# Shaping an antibody to a RelE/ParE family toxin

A phenylalanine on one of the target's helices offers a broad, greasy ring for a binder to lean on. A tyrosine from a strand lies near it, and another helix presents a mix of aliphatic and charged side chains. This site belongs to a type II toxin-antitoxin system RelE/ParE family toxin from Lentilactobacillus kefiri, and the binder was an antibody Fv. All structures and outcomes here came from computation, with no affinity ever measured.

Target sequence: MEKYELLYTDSFANSLDTFISDWKKLKLSQKKIDQYVQKIFELVHSLEYFSDRFADVTDLYQFDQRTRRILIGRQYAIMYRVDQKSRRVYVGSLVSQTQMNFKF

Starting Fv: VH: EVQLVESGGDLVKPGGSLKLSCAASGFTFSDYSMSWVRQTPDKRLEWVATIDKYGDDTYYPDSVKGRFTISRDNAKNTLYLQMSSLKSEDSAMYYCARARIFLGWYFDYWGQGTLVTVSA VL: DIVMTQSPSSLTVTAGEKVTMSCTSSQSLIFGGGKADRVTWYQQKPGQPPKVLIYWASTRFSGVPDRFTGSGSGTDFTLTISSVQAEDLAVYYCQNGSSDTATFGGGTKLELK

Computed backbone of the complex, before any changes:
């Protein structure tokens, strides 16, 4: 079982920051926000192993590089890409599942 | 490349006021939280203010709360720190810093600083 | 407030040596199941502003040489430089970033013989 290095992109950091800000404005409790963040991080961290297990969404979103998606409940998704040669996983945007146009 | 350039540091008397500015370039300013961090003459670092990317939420330690006000103008890519009721212990190098706060606070890029000296 | 305590206050070493410095917090900084503890390490060279080295306790910032390693979890954190170079002469600070605040350790000054 080969371990991959996780690299967090600016898109991940910015999108997560935006969702947390939006959740606070919607009056979600800090406890609920912390639970979402912990779940997001646990799912992303799991990509150190078996990173090819989630759906390929390259054609769905018309990306120019192979891109995979982790679903989070019914509302959100995280994009990521795997570079097998360097054993790296690039963690991209957190998006809503209804969002059609976004950067990786 | 990210650049942060502070200005407005000066020599002021106790009880005085001073407004610091920080000009940002090389990144989308409105996408980031921003902070002021100061370094006192004994080389200790002390965080003094944070403002979120929208300008809606501000944060201060007790040592400056009520005396300092952080603000931003996203149209001008500029961060400000209004300081009032200045004390000798406010003497420091004041750094503008780009903040990341989504998984804990840290400051990924810092300016060169502007020197504030409060002396009778 | 969360107090960050660094030790030692200074180190004098020969180039090429391995150095280790510690940072202890007064409260647990665990986050993300110990995968993103809210500790950051900074390097400040003489006459320069601080620069981030390590965030989330062990993640190297872009462009930071791999001789710099952050480790630890909970309350006890370590910065290791595997083979000190001349350009590593600096003061090193750890920083807590939890509870909508930032608090810094007192620093460890690294000097070369």

Antibody residues carry H: for the heavy chain or L: for the light, and are numbered sequentially along each chain. Residues without a prefix are the target's.

In the starting model, the light chain gathered around that phenylalanine, Phe41, while CDR-H3 lay against Ala13, Leu16, Asp17 and Ile20, and CDR-H2 reached Thr18 and Lys25. Each round mutated the best design so far, called the parent, and was judged against it.

## Round 1

H:Asp56→Tyr, in CDR-H2, was predicted to leave the complex about as stable as before. The aspartate had formed a salt bridge with Lys25, whereas the tyrosine packed against that lysine. Lysine has a hydrocarbon stem as well as a charged tip, so one interaction may have replaced the other. The parent stayed.

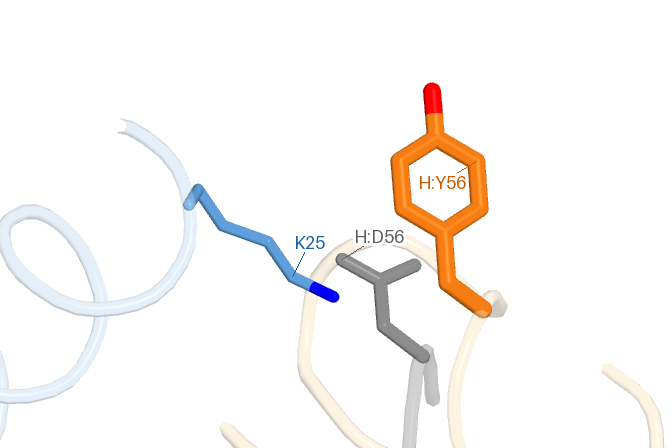
H:Asp56→Tyr beside Lys25, with the old side chain gray, the new one orange and the target's residues blue. Dashes in these pictures mark polar contacts in a single prediction; a bond that most other predictions lack is treated as absent in the text.

## Round 2

Together, H:Phe102→Leu, L:Phe31→Gly, L:Lys35→Ile and L:Ala57→Asp were predicted to destabilize the complex, and were dropped. In the parent, H:Phe102 had rested on Asp17 and Ile20, L:Phe31 on Val37, and L:Lys35 on Phe41 and His45; L:Ala57 had no lasting contact. The variant could not be placed reliably. Losing two rings may have cost too much packing, but no single mutation could be blamed.

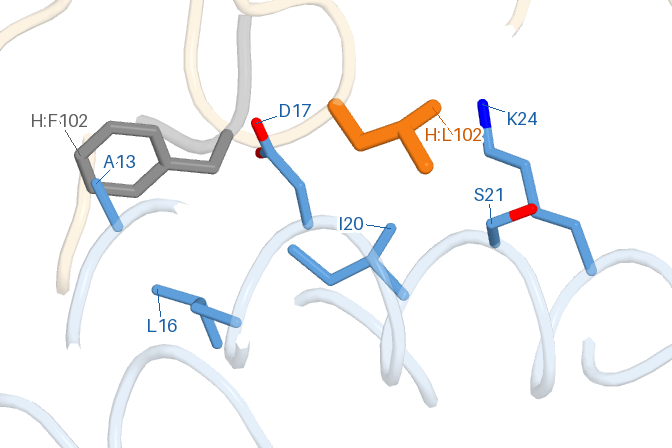
H:Phe102→Leu with Leu16, Asp17, Ile20 and neighboring target residues.

## Round 3

H:Lys53→Ser with H:Phe102→Ile was predicted to destabilize the complex severely, so the parent remained. No dependable binding mode emerged. Serine may have been too short for the lysine's hydrogen bond to Thr18, and branched isoleucine may have covered Asp17 and Ile20 less well than a flat ring.

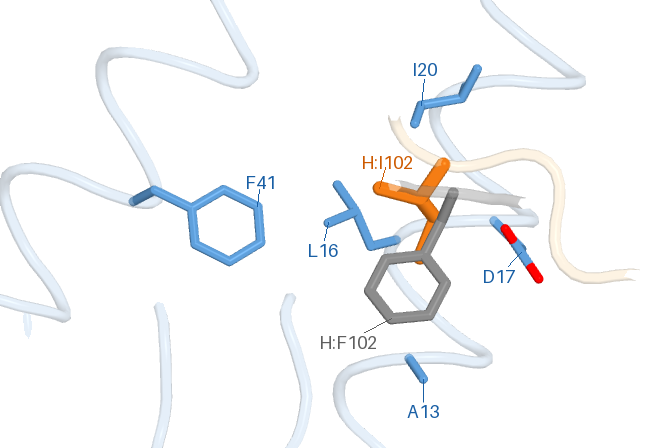
H:Phe102→Ile near Leu16, Asp17, Ile20 and Phe41.

## Round 4

The combination of H:Asp56→Tyr, H:Phe102→Thr, H:Leu103→Lys and L:Trp56→Thr was predicted to destabilize the complex greatly, and was discarded. Its placement on the target was uncertain. H:Leu103 had packed on Leu16 and Phe41, and L:Trp56 on Tyr8 and Phe41. Since the H:Asp56 mutation had been harmless alone, the likelier cause was replacing three hydrophobic side chains with polar ones, including a charge facing a greasy patch.

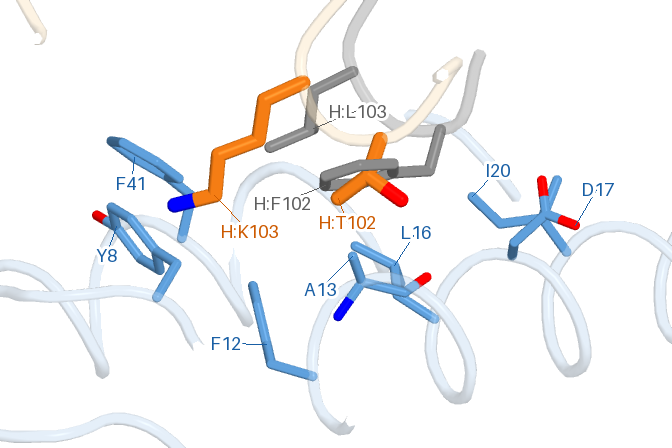
H:Phe102→Thr and H:Leu103→Lys laid onto the parent's pose, near Leu16, Ile20 and Phe41.

## Round 5

Predicted stability hardly moved with H:Tyr32→Asn in CDR-H1. The tyrosine had only grazed Asn14, and the asparagine found no steady partner, while H:Arg100 gained a salt bridge with Asp17. This peripheral ring apparently contributed little. The parent was retained.

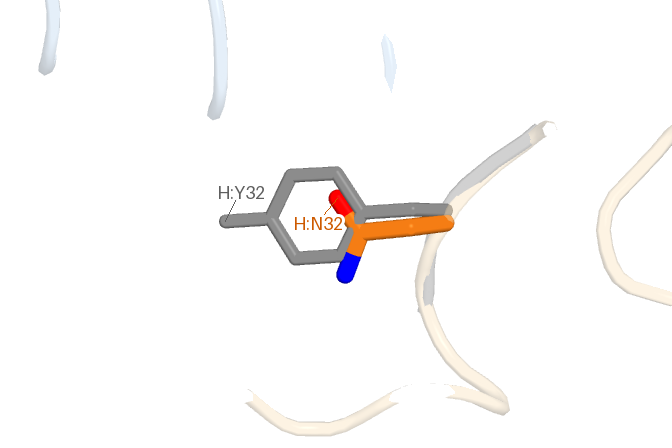
H:Tyr32→Asn, with the old binder laid onto the new pose and no target residue close enough to draw.

## Round 6

H:Lys53→Tyr, H:Asp56→Ser, H:Ile101→Ala and L:Gly32→Tyr were predicted to destabilize the complex sharply, and none was kept. The variant had no trustworthy pose. The first two removed the side chains that had bonded to Thr18 and Lys25, while the other two altered residues that had just brushed Asp17 and Phe41. Lost polar contacts or crowding by the new rings could each have been responsible.

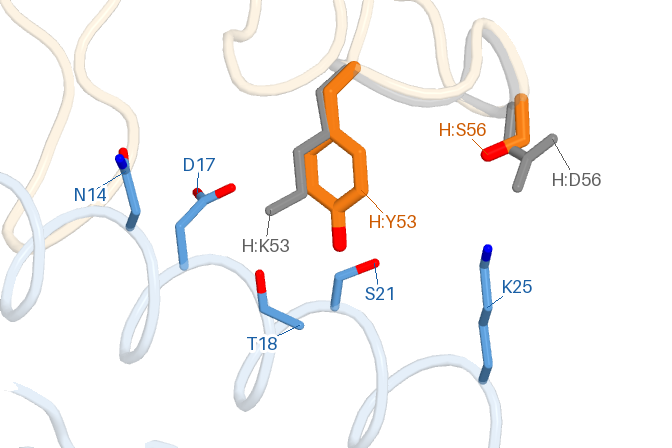
H:Lys53→Tyr and H:Asp56→Ser laid onto the parent's pose, near Thr18, Ser21 and Lys25.

## Round 7

In CDR-H3, H:Phe102→Leu and H:Leu103→Ile left the predicted stability essentially unchanged. H:Leu102 packed on Ile20 and Ser21, where the ring had met Asp17 and Ile20. H:Ile103 gave up Phe41 but covered Leu16, Asp17 and Ile20. The helix thus seemed to accept more than one hydrophobic pairing, suggesting that leucine at H:102 was not the whole problem in round 2. The parent stood.

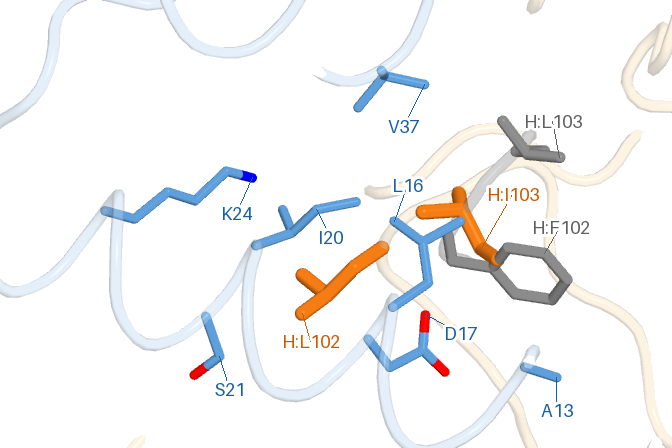
H:Phe102→Leu and H:Leu103→Ile with Leu16, Asp17, Ile20 and Ser21.

## Round 8

L:Ala36→Val, in CDR-L1, was predicted to stabilize the complex. Alanine had touched only Phe41, but valine reached Tyr8 too, its two extra carbons plausibly filling space between the rings. Elsewhere, H:Arg100 gained a salt bridge with Asp17, and the framework residue L:Tyr55 hydrogen-bonded to Asp10 and packed on Ala13. This variant became the parent.

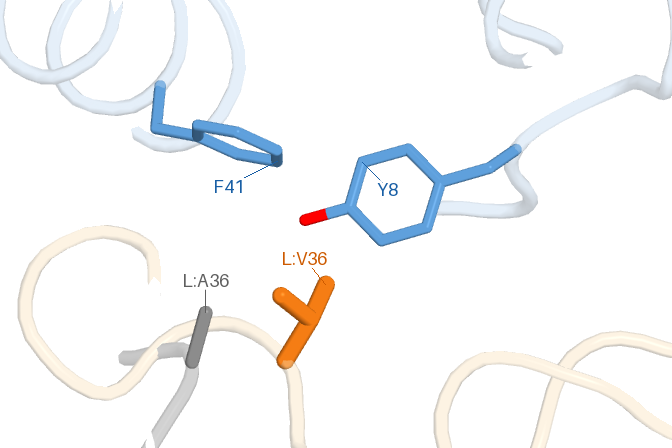
L:Ala36→Val with Tyr8 and Phe41.

## Round 9

With L:Thr59→Asn in CDR-L2, the complex was predicted to be neither more nor less stable. Both small polar side chains packed on Tyr8, although L:Val36 lost its contact with that ring. The mutation was not carried forward.

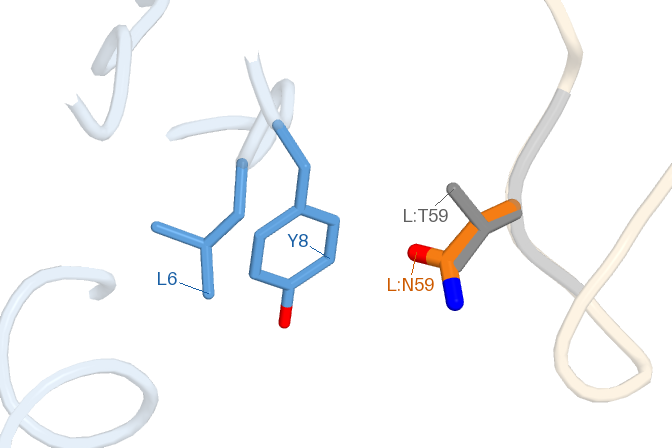
L:Thr59→Asn near Leu6 and Tyr8, with the old binder laid onto the new pose.

## Round 10

Pairing L:Phe31→Thr with L:Thr59→Phe made no real difference to predicted stability, and the parent stayed. L:Thr31 lost Val37, while L:Phe59 added Phe41 to the existing Tyr8 contact. H:Tyr32 gained a hydrogen bond to Asn14, and L:Lys35 moved from His45 to Gln38. However, L:Val36 left Tyr8 and L:Tyr55 lost its bond to Asp10, so gains and losses may have cancelled.

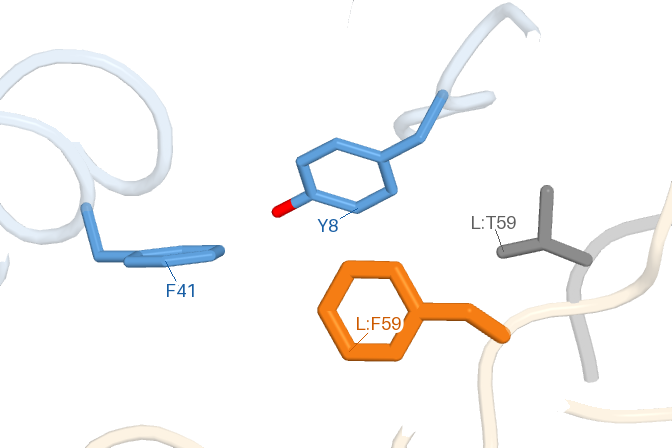
L:Thr59→Phe with Tyr8 and Phe41.

## Round 11

L:Lys35→Tyr, in CDR-L1, was predicted to stabilize the complex. The tyrosine kept the lysine's contacts with Phe41 and His45 and added Glu42, although L:Phe31 slipped off Val37. A rigid ring probably covered this helical face better than a flexible chain, and its hydroxyl would suit the polar surroundings. The mutation joined L:Val36 in the new parent.

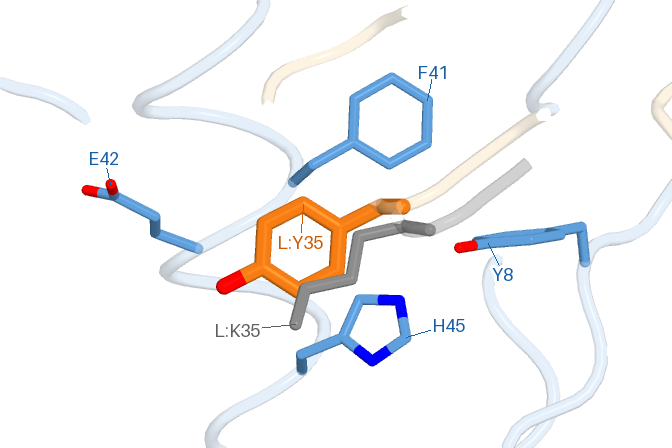
L:Lys35→Tyr with Tyr8, Phe41, Glu42 and His45.

## Round 12

Next door, L:Val36→Tyr was predicted to destabilize the complex strongly. The tyrosine hydrogen-bonded to Tyr8 and packed on Phe41 and His45, but the whole pose shifted. H:Lys53 traded a salt bridge with Asp22 for a hydrogen bond to Thr18, and H:Arg100 lost packing on Asn14 and Asp17, although H:Tyr32 gained contact with Asn14.

Read alongside round 8, this suggested a space that alanine underfilled and tyrosine overfilled. Good local contacts can come at the expense of the overall fit. Valine was kept.

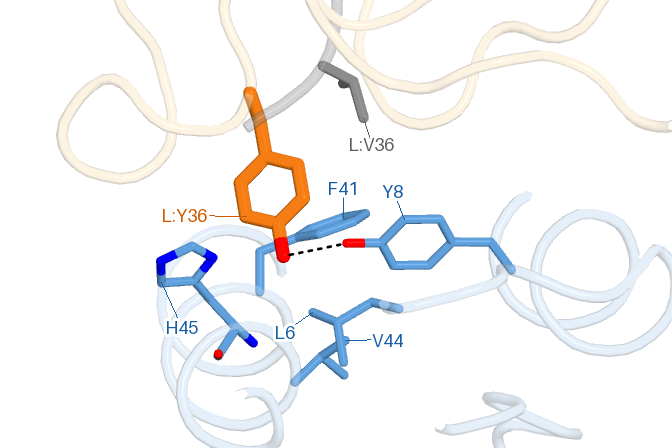
L:Val36→Tyr with Tyr8, Phe41, Val44 and His45.

## Round 13

H:Tyr54→Leu and H:Ile101→Asn together were predicted to destabilize the complex, and were set aside. H:Tyr54 had hydrogen-bonded to Asp22 and packed on Lys25; leucine did neither. H:Asn101 only skimmed Asp17, where the isoleucine's backbone had made a hydrogen bond. Also lost were the H:Arg100–Asp17 salt bridge, L:Val36 packing on Tyr8 and a backbone hydrogen bond from L:Ser62 to Asp10. Either mutation might have caused this general loosening.

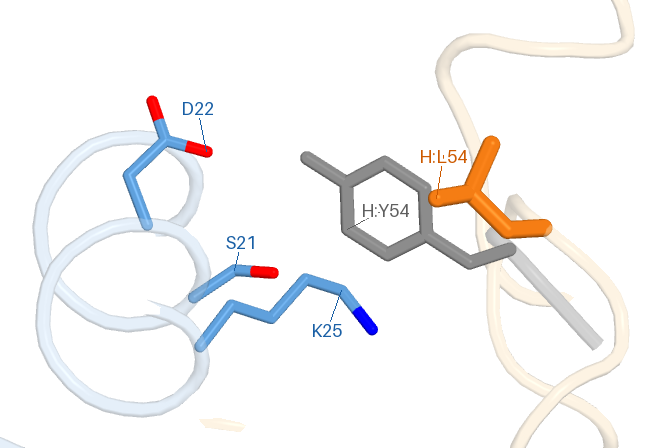
H:Tyr54→Leu near Ser21, Asp22 and Lys25.

## Round 14

H:Phe102→Met with L:Gly33→Asn was predicted to stabilize the complex, and both entered the parent. Methionine preserved what phenylalanine had been doing by then: a backbone hydrogen bond to Asp17 and packing on Asp17, Ile20, Ser21 and Lys24. L:Asn33, like the glycine, scarcely reached Gln38, and L:Trp56 lost Phe41. These contacts did not explain the gain. Flexible methionine may have fitted the helix more closely, but neither mutation was tested alone.

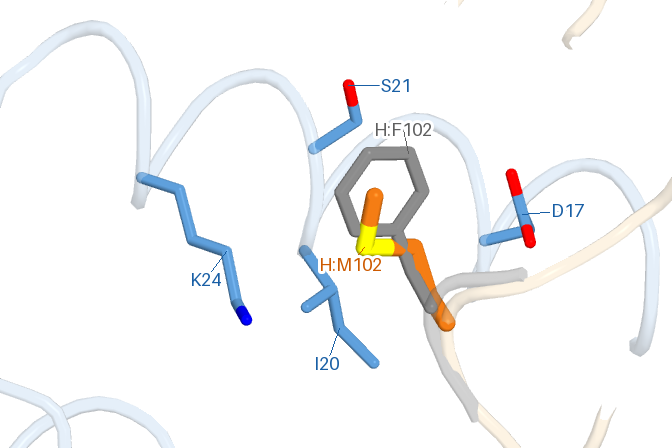
H:Phe102→Met with Asp17, Ile20, Ser21 and Lys24.

## Round 15

The set H:Arg100→Lys, H:Ile101→Leu, L:Tyr55→Phe and L:Thr59→Asn was predicted to destabilize the complex, leaving the parent in place. H:Lys100 kept the hydrogen bond to Asn14 but not the salt bridge with Asp17. H:Leu101 retained its backbone bond, and L:Asn59 added a bond to the backbone of Tyr8. L:Phe55 still packed on Ala13 but, lacking a hydroxyl, lost both hydrogen bonds to Asp10; L:Ser62 lost one too. Meanwhile Arg88 formed a salt bridge with L:Asp66 but came close to the like-charged L:Arg60. The weakened network around Asp10 was one plausible cause among several.

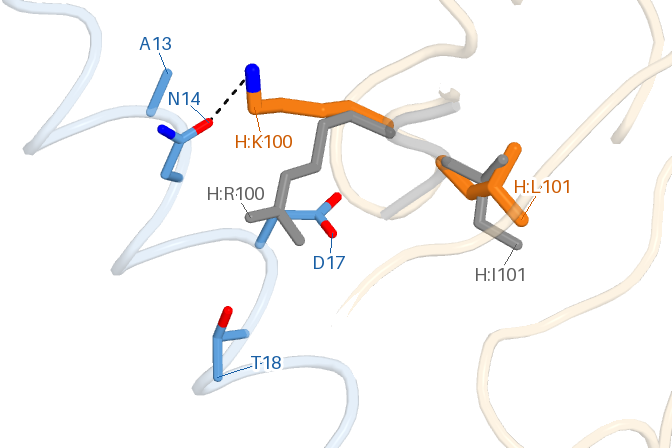
H:Arg100→Lys and H:Ile101→Leu with Ala13, Asn14, Asp17 and Thr18.

## Round 16

H:Asp56→Ala, H:Ile101→Ala, L:Asn33→Arg and L:Tyr55→Val were predicted to destabilize the complex drastically, and were not adopted. No convincing pose was found. H:Ala56 could not form a salt bridge with Lys25, nor could the side chain of L:Val55 hydrogen-bond to Asp10. The other two mutations lay beside Asp17 and Gln38. Losing polar anchors on both chains may have mattered, though the effects could not be separated.

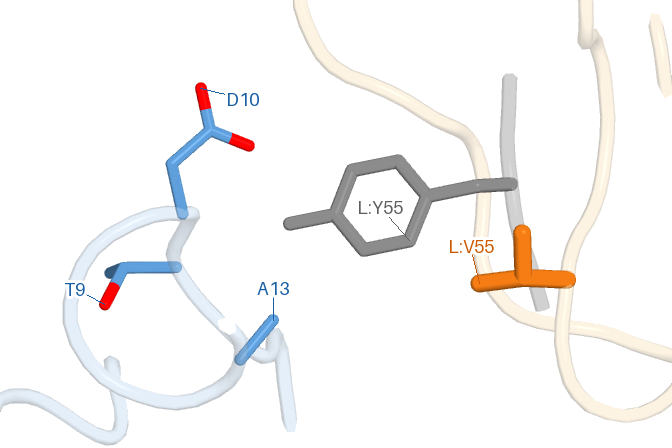
L:Tyr55→Val near Thr9, Asp10 and Ala13.

## Round 17

Combined, H:Asp52→Glu, H:Tyr54→Met, H:Arg100→Ile and H:Leu103→Val were predicted to stabilize the complex, and all were kept. H:Asp52 had lacked a steady partner, but glutamate, one carbon longer, formed salt bridges with Lys24 and Lys25. The other positions gave up contacts. H:Met54 lost the bond to Asp22 and only brushed Lys25. H:Ile100 packed on Asp17 without the arginine's salt bridge or its bond to Asn14. H:Val103 held Leu16 but released Ile20 and Phe41.

The new salt bridges were the most visible explanation, though glutamate was never tried alone. In this setting, neither H:Tyr54 nor H:Arg100 appeared essential.

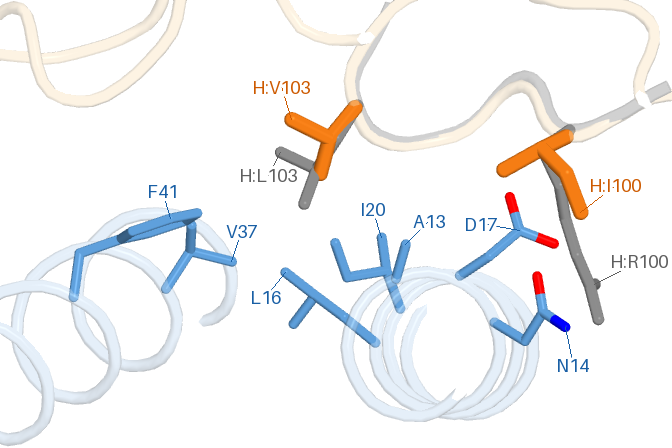
H:Leu103→Val and H:Arg100→Ile near Asn14, Leu16, Asp17, Ile20 and Phe41.

## The final design

The round 17 variant was the best overall, carrying the mutations from rounds 8, 11, 14 and 17. It was predicted to form a far more stable complex than the starting Fv, with a confidently modelled interface.

Final Fv: VH: EVQLVESGGDLVKPGGSLKLSCAASGFTFSDYSMSWVRQTPDKRLEWVATIEKMGDDTYYPDSVKGRFTISRDNAKNTLYLQMSSLKSEDSAMYYCARAIIMVGWYFDYWGQGTLVTVSA VL: DIVMTQSPSSLTVTAGEKVTMSCTSSQSLIFGNGYVDRVTWYQQKPGQPPKVLIYWASTRFSGVPDRFTGSGSGTDFTLTISSVQAEDLAVYYCQNGSSDTATFGGGTKLELK

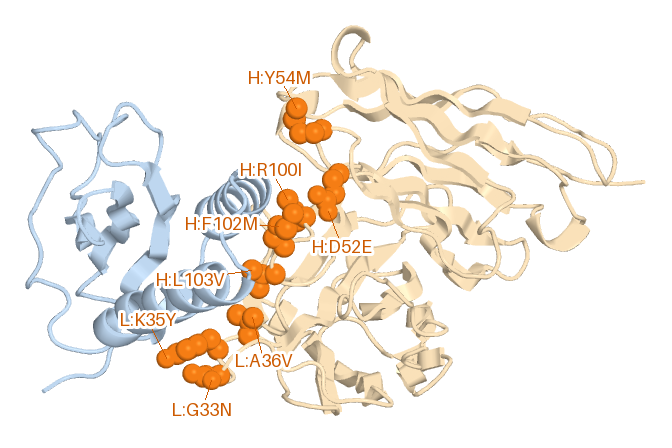
The whole final complex, with the target pale blue, the binder pale orange and side chains that differ from the start as orange spheres.

## What this target wants from a binder

Around Phe41 and Tyr8, the predictions favored well-sized packing: a small branched side chain at L:36 and an aromatic ring at L:35, extending over Glu42 and His45. These were the only gains traced to single mutations. L:Trp56 completed the patch against Tyr8, Phe12 and Ala13.

Along Leu16, Asp17 and Ile20, they favored hydrophobic residues in CDR-H3, finally methionine at H:102 and valine at H:103, with the backbones of H:101 and H:102 hydrogen-bonded to Asp17.

Polar partners flanked this packing. Asp10 was met by L:Tyr55 and L:Ser62. In CDR-H2, H:Glu52 paired with Lys24 and Lys25, H:Asp56 and H:Asp57 with Lys25, and H:Lys53 with Asp22. H:32 and L:59 seemed more permissive.

The clearest thing to avoid was a bulky ring at L:36. Less certainly, because the mutations came in groups, the predictions disfavored polar or charged replacements at H:102, H:103 and L:56, loss of the L:Tyr55 hydroxyl, and removal of H:Lys53.